# Fitting a minibinder to a ricin B lectin domain protein

A phenylalanine juts from a helix near the end of the target chain, an aromatic ring among many charged side chains. The target is a ricin B lectin domain-containing protein from Mucoromycotina, possibly just one domain of it.

Target sequence: MDEFPSGYFYIKSRNSGKVIDVDGASTKNDGKILIWTPKHNDDRDNQLWYYQDGFIANKYSGKVMDVRGGPLVDDAWICQYDRKEINDAQNQRWGYEDGFIYPLADPHMVLDVRGNSTADGTRVILHHKKFGYDNMNQLWDLTPAGQVRAEREVLFEADFE

Starting minibinder, 84 residues: ESLKERFKDPKFRNDFLDELLEVLDSMEGFEGKEIAKELVRKYKAAGDSNMLKLNREIMSYMTDDDKDIFMDKGMALKAEFKKR

Structure prediction before any mutation:
């Protein structure tokens, strides 16, 4: 298993450059998880995540990424939900390897952008891992918030020159 | 004409510094706010046009969250002043 970043990070789709987002900055259970254009302003915290004990937690809501309903099946919707006890958290604990984000309980399943769409608001689902060239909608980069900030700071300072 | 050259003009610079004070004042939760505002006032009073140095000084009092908010607002401010 590859390492998740320490601290806050964006989860960026390799297919579109868009990031995993909690719809409407919901703080409620069953909040919809989708891809959206990256935000860097004071409204960006619903796009920032941190990893602890196998859970991927949202900075804004404090809730964790969850396979809706529990079963690890194709086309299951991904939502946010209150963190379960580890013994009961099979649908809420994740690994990262080779660009795939997968349930620790079933590594053949991965996070997937529904319908291979690049549009804002496209739902993130669970789907069996794809082999071959057309799996970019299942591949993710974990970009530390500090790295994004540092890059923005360079551009911001250059504008004074 | 670059912003650096335009900041040599006292009217342009002082107008910018006045708006910068408003940006800093608008930043809720920024604990270094009053120190940052005092630095801006010091530069304004001295006629100091080194805006890069001022920027680095005020940002040194900012948390990571403060920096993100400040850069977002500051980019908008600089874009507005480029049009003047």
């Amino acid at each position: 298993m590859d390492e998740f970043p320490s601290g806050y990070f964006y989860i960026k789709s390799r297919n579109s450059g868009k990031v995993i987002d909690v719809d409407g900055a919901s703080t409620k259970n069953d909040g919809k998880i989708l891809i959206w254009t990256p935000k860097h302003n004071d409204d960006r915290d619903n796009q920032l995540w941190y990893y602890q004990d196998g859970f991927i937690a949202n900075k804004y809501s404090g809730k964790v990424m969850d396979v809706r309903g529990g079963p690890l099946v194709d086309d299951a919707w991904i939502c946010q939900y209150d963190r379960k006890e580890i013994n009961d958290a099979q649908n809420q604990r994740w690994g990262y390897e080779d660009g795939f984000i997968y349930p620790l309980a079933d590594p053949h399943m991965v996070l997937d952008v529904r319908g291979n769409s690049t549009a804002d608001g496209t739902r993130v689902i669970l789907h069996h891992k794809k082999f071959g060239y057309d799996n970019m909608n299942q591949l993710w980069d974990l970009t530390p918030a500090g790295q994004v900030r540092a890059e923005r700071e360079v551009l911001f300072e250059a504008d004074f020159e | 004409e670059s912003l650096k050259e335009r900041f040599k003009d006292p009217k342009f610079r002082n107008d910018f510094l006045d708006e910068l004070l408003e940006v800093l004042d608008s930043m809720e939760g920024f604990e270094g706010k009053e120190i940052a505002k005092e630095l801006v006032r010091k530069y304004k009073a001295a006629g100091d046009s080194n805006m890069l140095k001022l920027n680095r000084e005020i940002m040194s009092y900012m948390t990571d969250d403060d920096k993100d908010i400040f850069m977002d607002k500051g980019m908008a401010l600089k874009a507005e002043f480029k049009k003047r």

That ring is the target's Phe156, with Phe160 one turn along. The binder faces them mainly with helices 4 and 5. All structures and binding changes here are computed, and none is measured in a lab. Each trial edits the reference, meaning the best binder so far, and replacements carry forward only if the variant ranks better.

## Trial 1: N55M and D72S

Problem: The binder's Asn55, in helix 4, rests on target Phe156 and Phe160, while its Asp72, in helix 5, meets target Asn41. What do N55M and D72S do together?

Solution: The variant ranks worse. No reliable bound arrangement emerges, so contacts cannot explain the drop, and either replacement could be responsible.

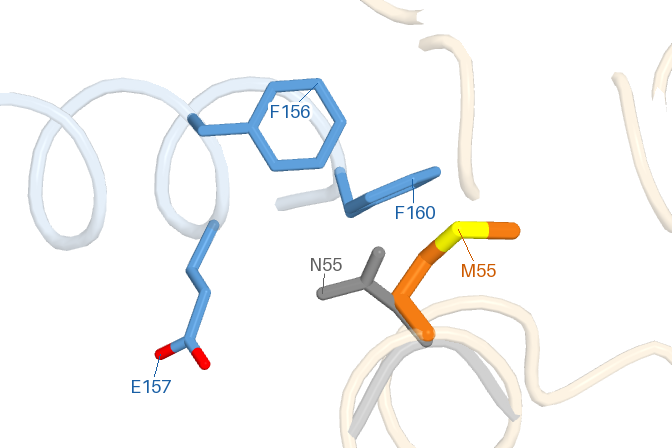
N55M laid onto the reference pose, with the old side chain gray, the new one orange, and target Phe156, Glu157 and Phe160 blue. Here and below, any dashes link polar atoms that lie close in one sampled model; some don't hold up in repeat predictions, and the text doesn't count them.

## Trial 2: N55R and F70L

Problem: Binder Asn55 touches both target rings, and Phe70 in helix 5 leans on target Phe156. How does N55R with F70L fare?

Solution: Predicted binding is weaker, and the binder's placement is uncertain. A charge beside the rings may be unwelcome, or leucine may fill less space than phenylalanine. This trial cannot separate the two.

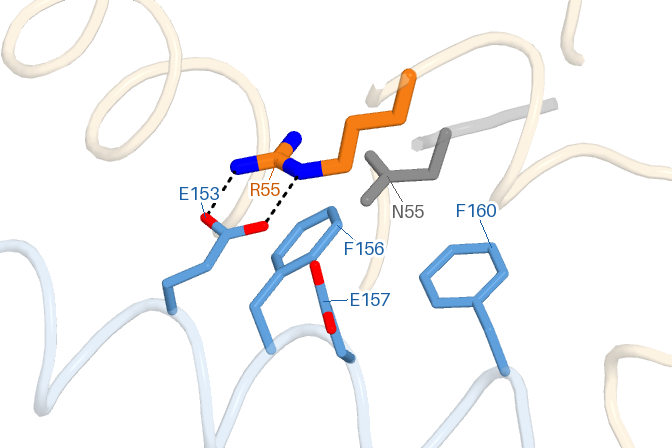
N55R beside target Glu153, Phe156, Glu157 and Phe160.

## Trial 3: L3N and L52I

Problem: Leu3 in binder helix 1 grazes target Asp159, and Leu52 in helix 4 lies against target Glu157 and Phe160. What follows from L3N with L52I?

Solution: Computed binding goes down sharply, leaving no dependable pose. Isoleucine's branch near the backbone might fit poorly at 52, or asparagine might unsettle helix 1, but neither effect is isolated.

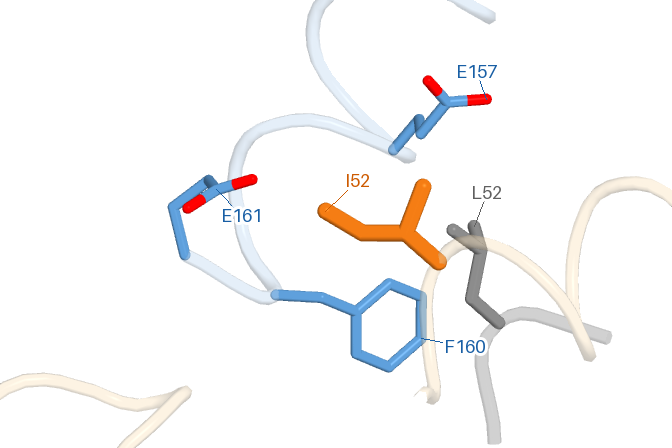
L52I with target Glu157, Phe160 and Glu161.

## Trial 4: M71H

Problem: Met71 in binder helix 5 nestles among target Arg152, Glu153 and Phe156. How does M71H suit that spot?

Solution: It is a far poorer predicted binder, with no clear docking position. Histidine's rigid, polar ring probably matches the target's ring and neighboring carbon stems less well than a nonpolar chain does.

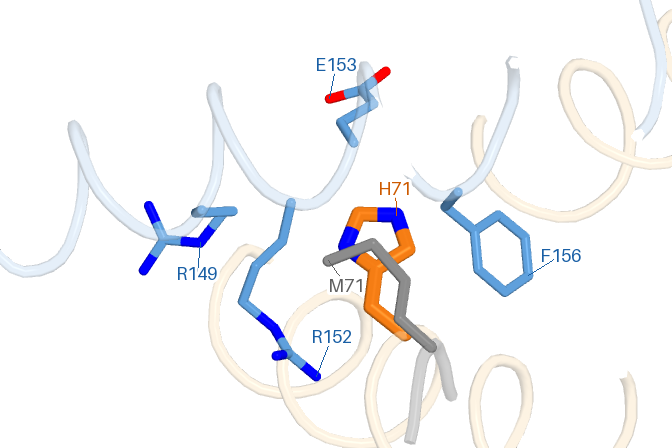
M71H among target Arg149, Arg152, Glu153 and Phe156.

## Trial 5: M71I

Problem: Binder Met71 still contacts target Arg152, Glu153 and Phe156. What about M71I?

Solution: This variant is predicted to bind better and becomes the reference. Ile71 keeps the same partners, perhaps covering them with less flexibility to lose on binding. Elsewhere, binder Leu3 settles against target Asp159, binder Lys4 forms a backbone hydrogen bond with that aspartate, and binder Phe16 reaches target Phe160. Binder Asp68 loses its salt bridge to target Arg152.

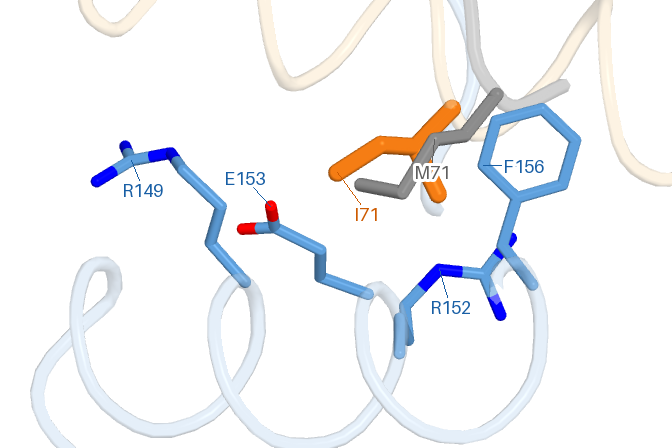
M71I among target Arg149, Arg152, Glu153 and Phe156.

## Trial 6: I71N and M75V

Problem: Binder Ile71 sits against target Arg152, Glu153 and Phe156, and binder Met75, a turn along, shares the arginine and the ring. What happens with I71N and M75V?

Solution: The pair ranks far worse and cannot be placed with confidence. A polar residue at 71 and a shorter one at 75 plausibly strip nonpolar cover from target Phe156, though their shares of the loss are unknown.

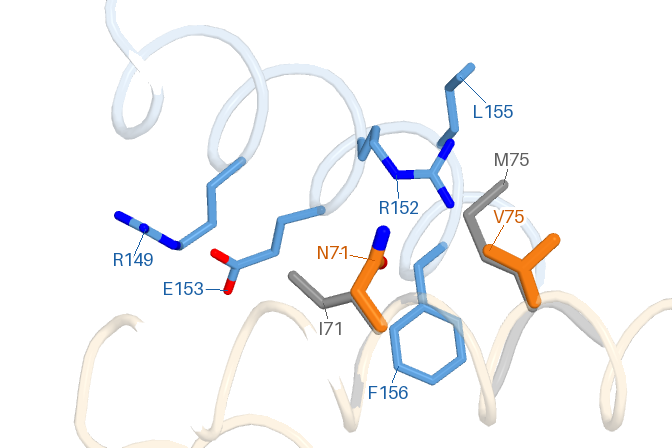
I71N and M75V laid onto the reference pose, near target Arg152, Glu153 and Phe156.

## Trial 7: D68N

Problem: Asp68 in binder helix 5 forms salt bridges with target Arg44 and Arg149. What does D68N, similar in shape but neutral, do?

Solution: Predicted binding is much weaker, and the complex has no trustworthy geometry. Since size hardly changes, the likely cause is the loss of negative charge between the arginines.

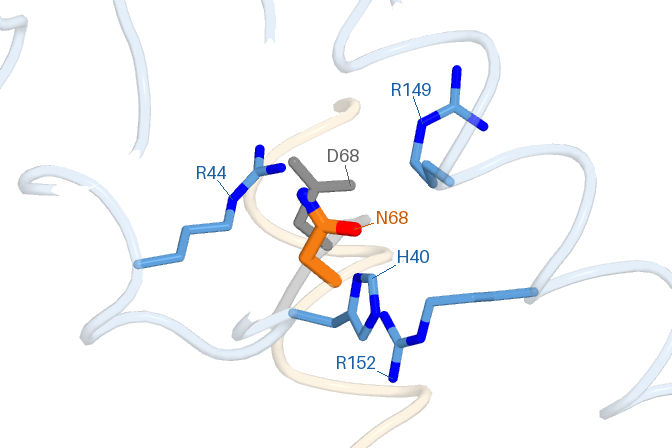
D68N with target His40, Arg44, Arg149 and Arg152.

## Trial 8: I69Q

Problem: Ile69 in binder helix 5 presses on Asp42 in a target loop. How does the polar replacement I69Q compare?

Solution: It is predicted to bind far worse, without a settled pose. Isoleucine may offer the loop a compact surface that flexible glutamine cannot, although the known contact hardly explains so large a drop.

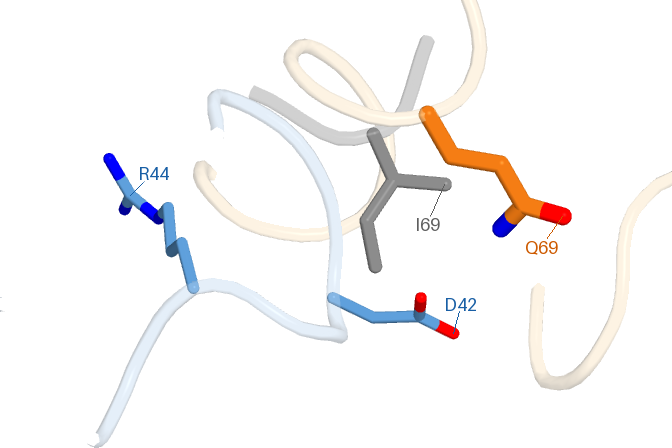
I69Q beside target Asp42 and Arg44.

## Trial 9: G74W

Problem: Gly74 in binder helix 5 only brushes target Phe156. What comes of adding an aromatic side chain with G74W?

Solution: Computed binding goes down steeply, and no convincing complex forms. Glycine probably leaves room for the target's ring, which tryptophan would crowd.

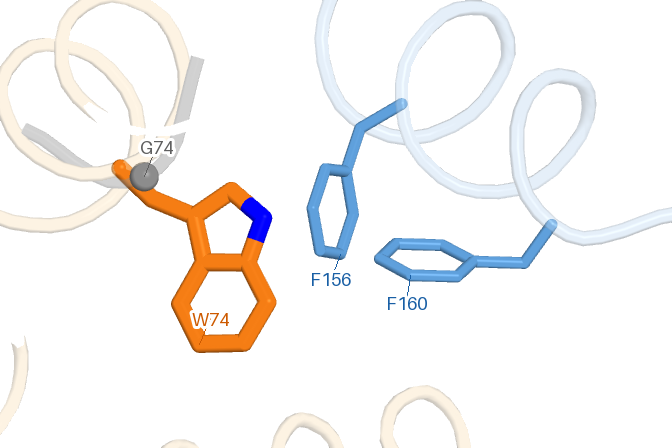
G74W near target Phe156 and Phe160.

## Trial 10: N55L

Problem: In the reference, binder Asn55 touches target Phe156 and Phe160 and hydrogen bonds to target Glu157. What does N55L change?

Solution: The design ranks better, so Leu55 joins Ile71 in the reference. Leucine gives up the hydrogen bond but keeps both rings, and its compact, nonpolar shape likely suits them better. The backbone bond to target Asp159 moves from binder Lys4 to Leu3, and binder Lys82 now also rests against that aspartate. Methionine in trial 1 is nonpolar too, but differs in shape and comes paired with D72S.

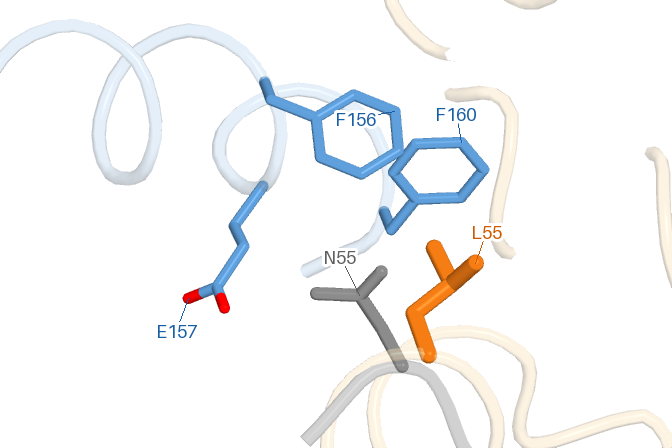
N55L with target Phe156, Glu157 and Phe160.

## Trial 11: L3V and D68R

Problem: Binder Leu3 bonds to the backbone of target Asp159 and touches target Phe160, while binder Asp68 bridges target Arg44 and Arg149. How do L3V and D68R fare?

Solution: They make a much poorer predicted binder whose position is unresolved. Repulsion between the new arginine and the target's arginines is a reasonable explanation, though valine may contribute.

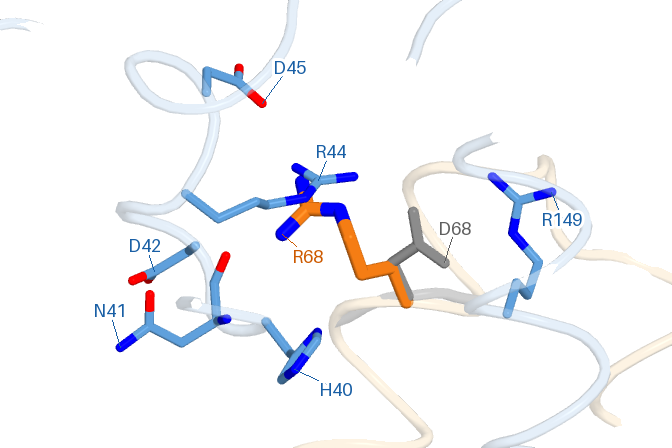
D68R laid onto the reference pose, near target Asp42, Arg44 and Arg149.

## Trial 12: F70E

Problem: The ring of binder Phe70 lies against target Phe156. What is the effect of F70E?

Solution: The variant ranks far worse. Glu70 makes only glancing contact with the target's ring. A carboxylate is presumably a poor substitute for a broad nonpolar surface here.

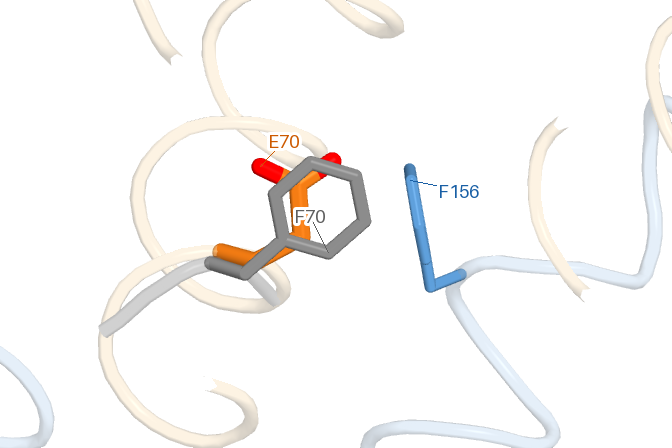
F70E beside target Phe156.

## Trial 13: D66E

Problem: Asp66 in binder helix 5 has no lasting contact with the target. Does lengthening it with D66E matter?

Solution: Predicted binding is essentially unchanged, and the reference keeps Asp66. Glu66 also finds no steady partner, which probably explains the tolerance. Binder Ser2 gains a hydrogen bond to the backbone of target Glu161, without evident benefit.

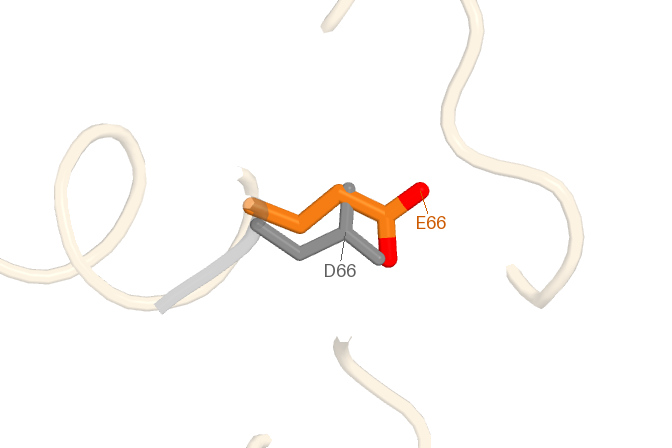
D66E, with no target residue close enough to be drawn.

## Trial 14: D68Y

Problem: Binder Asp68 both lies against and pairs charges with target Arg44 and Arg149. How does the aromatic replacement D68Y do?

Solution: It is predicted to bind much worse, with no reliable placement. Tyrosine can stack on arginine, but like the other replacements at 68 it removes the negative charge this spot appears to need.

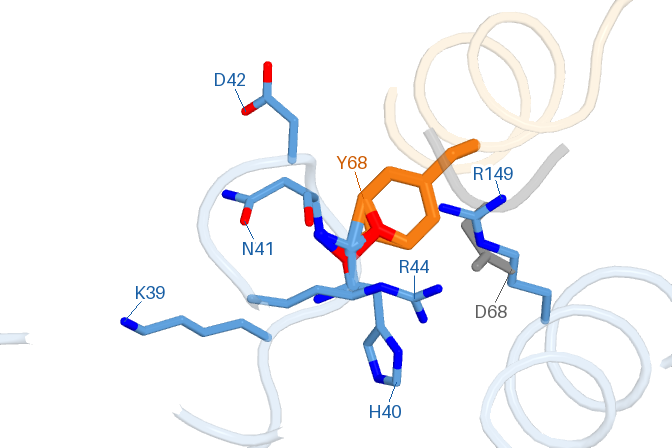
D68Y near target His40, Asp42, Arg44 and Arg149.

## Trial 15: M59K and K78A

Problem: Met59 in binder helix 4 touches target Glu153. Lys78 in helix 5 lies along target Phe156, Asp159 and Phe160, forms a salt bridge with the aspartate, and hydrogen bonds to the backbone of target Leu155 and Phe156. What do M59K and K78A do?

Solution: Computed binding goes up, and both replacements enter the reference. Lys59 forms salt bridges with target Glu153 and Glu157. Ala78 loses the polar links but still touches target Asp159 and Phe160, and binder Ser2 bonds to the backbone of target Glu161. The new charge pairs may outweigh the losses, or alanine may steady helix 5, so neither replacement gets sole credit.

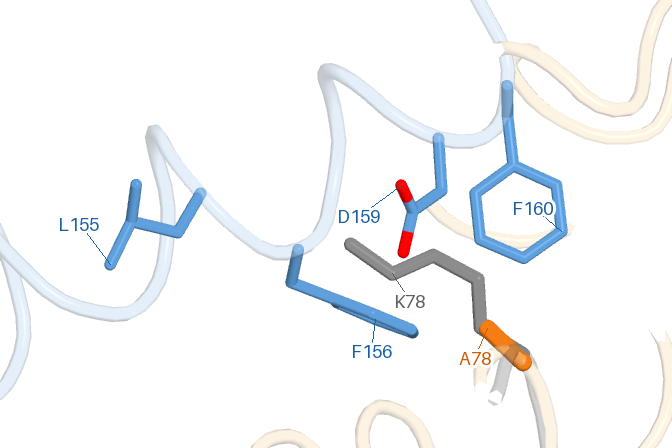
K78A with target Leu155, Phe156, Asp159 and Phe160.

## Trial 16: K67G

Problem: Lys67 in binder helix 5 runs alongside target Arg149, although both are positive. What does removing its side chain with K67G do?

Solution: Predicted binding is far weaker. Gly67 makes no persistent contact, and binder Asp64 loses its backbone hydrogen bond to target Arg149. The lysine's carbon stem may support that arginine, and glycine may also loosen the helix.

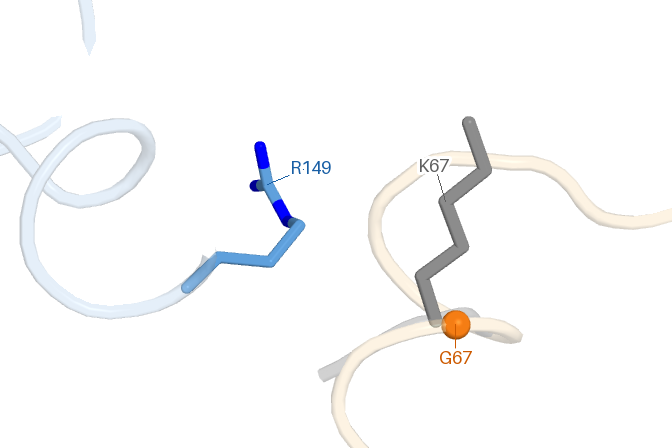
K67G beside target Arg149.

## Trial 17: D65A

Problem: Asp65 in binder helix 5 forms salt bridges with target Arg44 and Lys59. How does D65A compare?

Solution: It ranks far worse. Ala65 has no stable target contact, and a new one between binder Ile71 and target Arg149 does not compensate. The lost salt bridges probably help tie helix 5 to the target's loops.

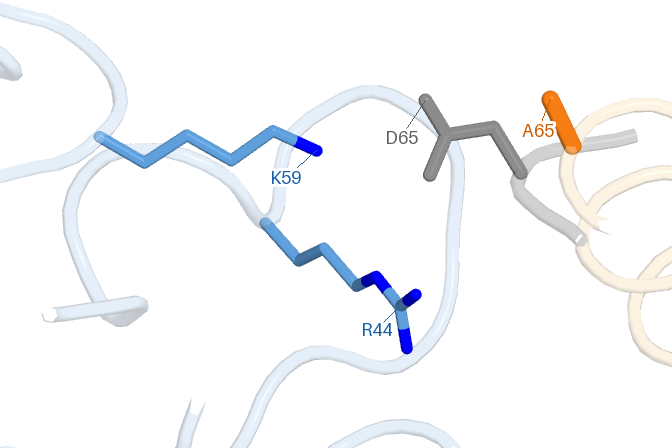
D65A with target Arg44 and Lys59.

## The resulting design

The best design is the reference from trial 15. It carries N55L, M59K, M71I and K78A, ranks far better than the start, and has a confidently predicted interface.

Final sequence: ESLKERFKDPKFRNDFLDELLEVLDSMEGFEGKEIAKELVRKYKAAGDSNMLKLLREIKSYMTDDDKDIFIDKGMALAAEFKKR

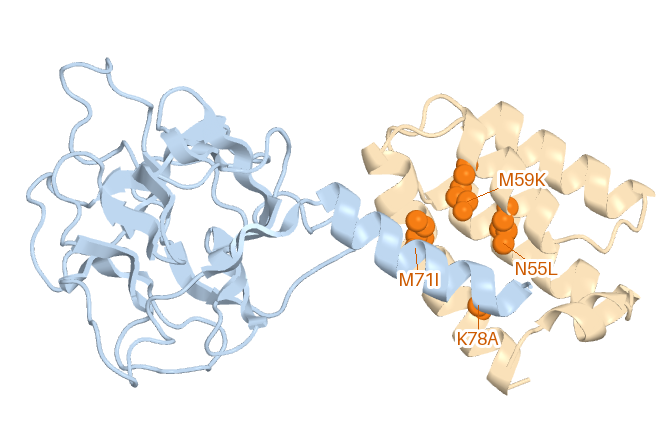
The whole final complex, with the target pale blue, the binder pale orange, and side chains that differ from the start as orange spheres.

## What this target wants

The predictions favor well-fitted nonpolar cover for target Phe156 and Phe160. Leucine at binder position 55 and isoleucine at 71 each improve predicted binding, in a setting that retains Leu52, Phe70, Met75 and the tiny Gly74.

Around the rings, they favor complementary charges: binder Asp65 facing target Arg44 and Lys59, and binder Asp68 between target Arg44 and Arg149. Lysine at binder position 59, facing target Glu153 and Glu157, is favored together with alanine at 78. Binder Lys67 and Ile69 appear to supply useful packing.

The replacements to avoid, by these predictions, are those that remove the negative charge at binder position 65 or 68, put polar side chains at 69, 70 or 71, cut 67 back to glycine, or add a bulky ring at 74.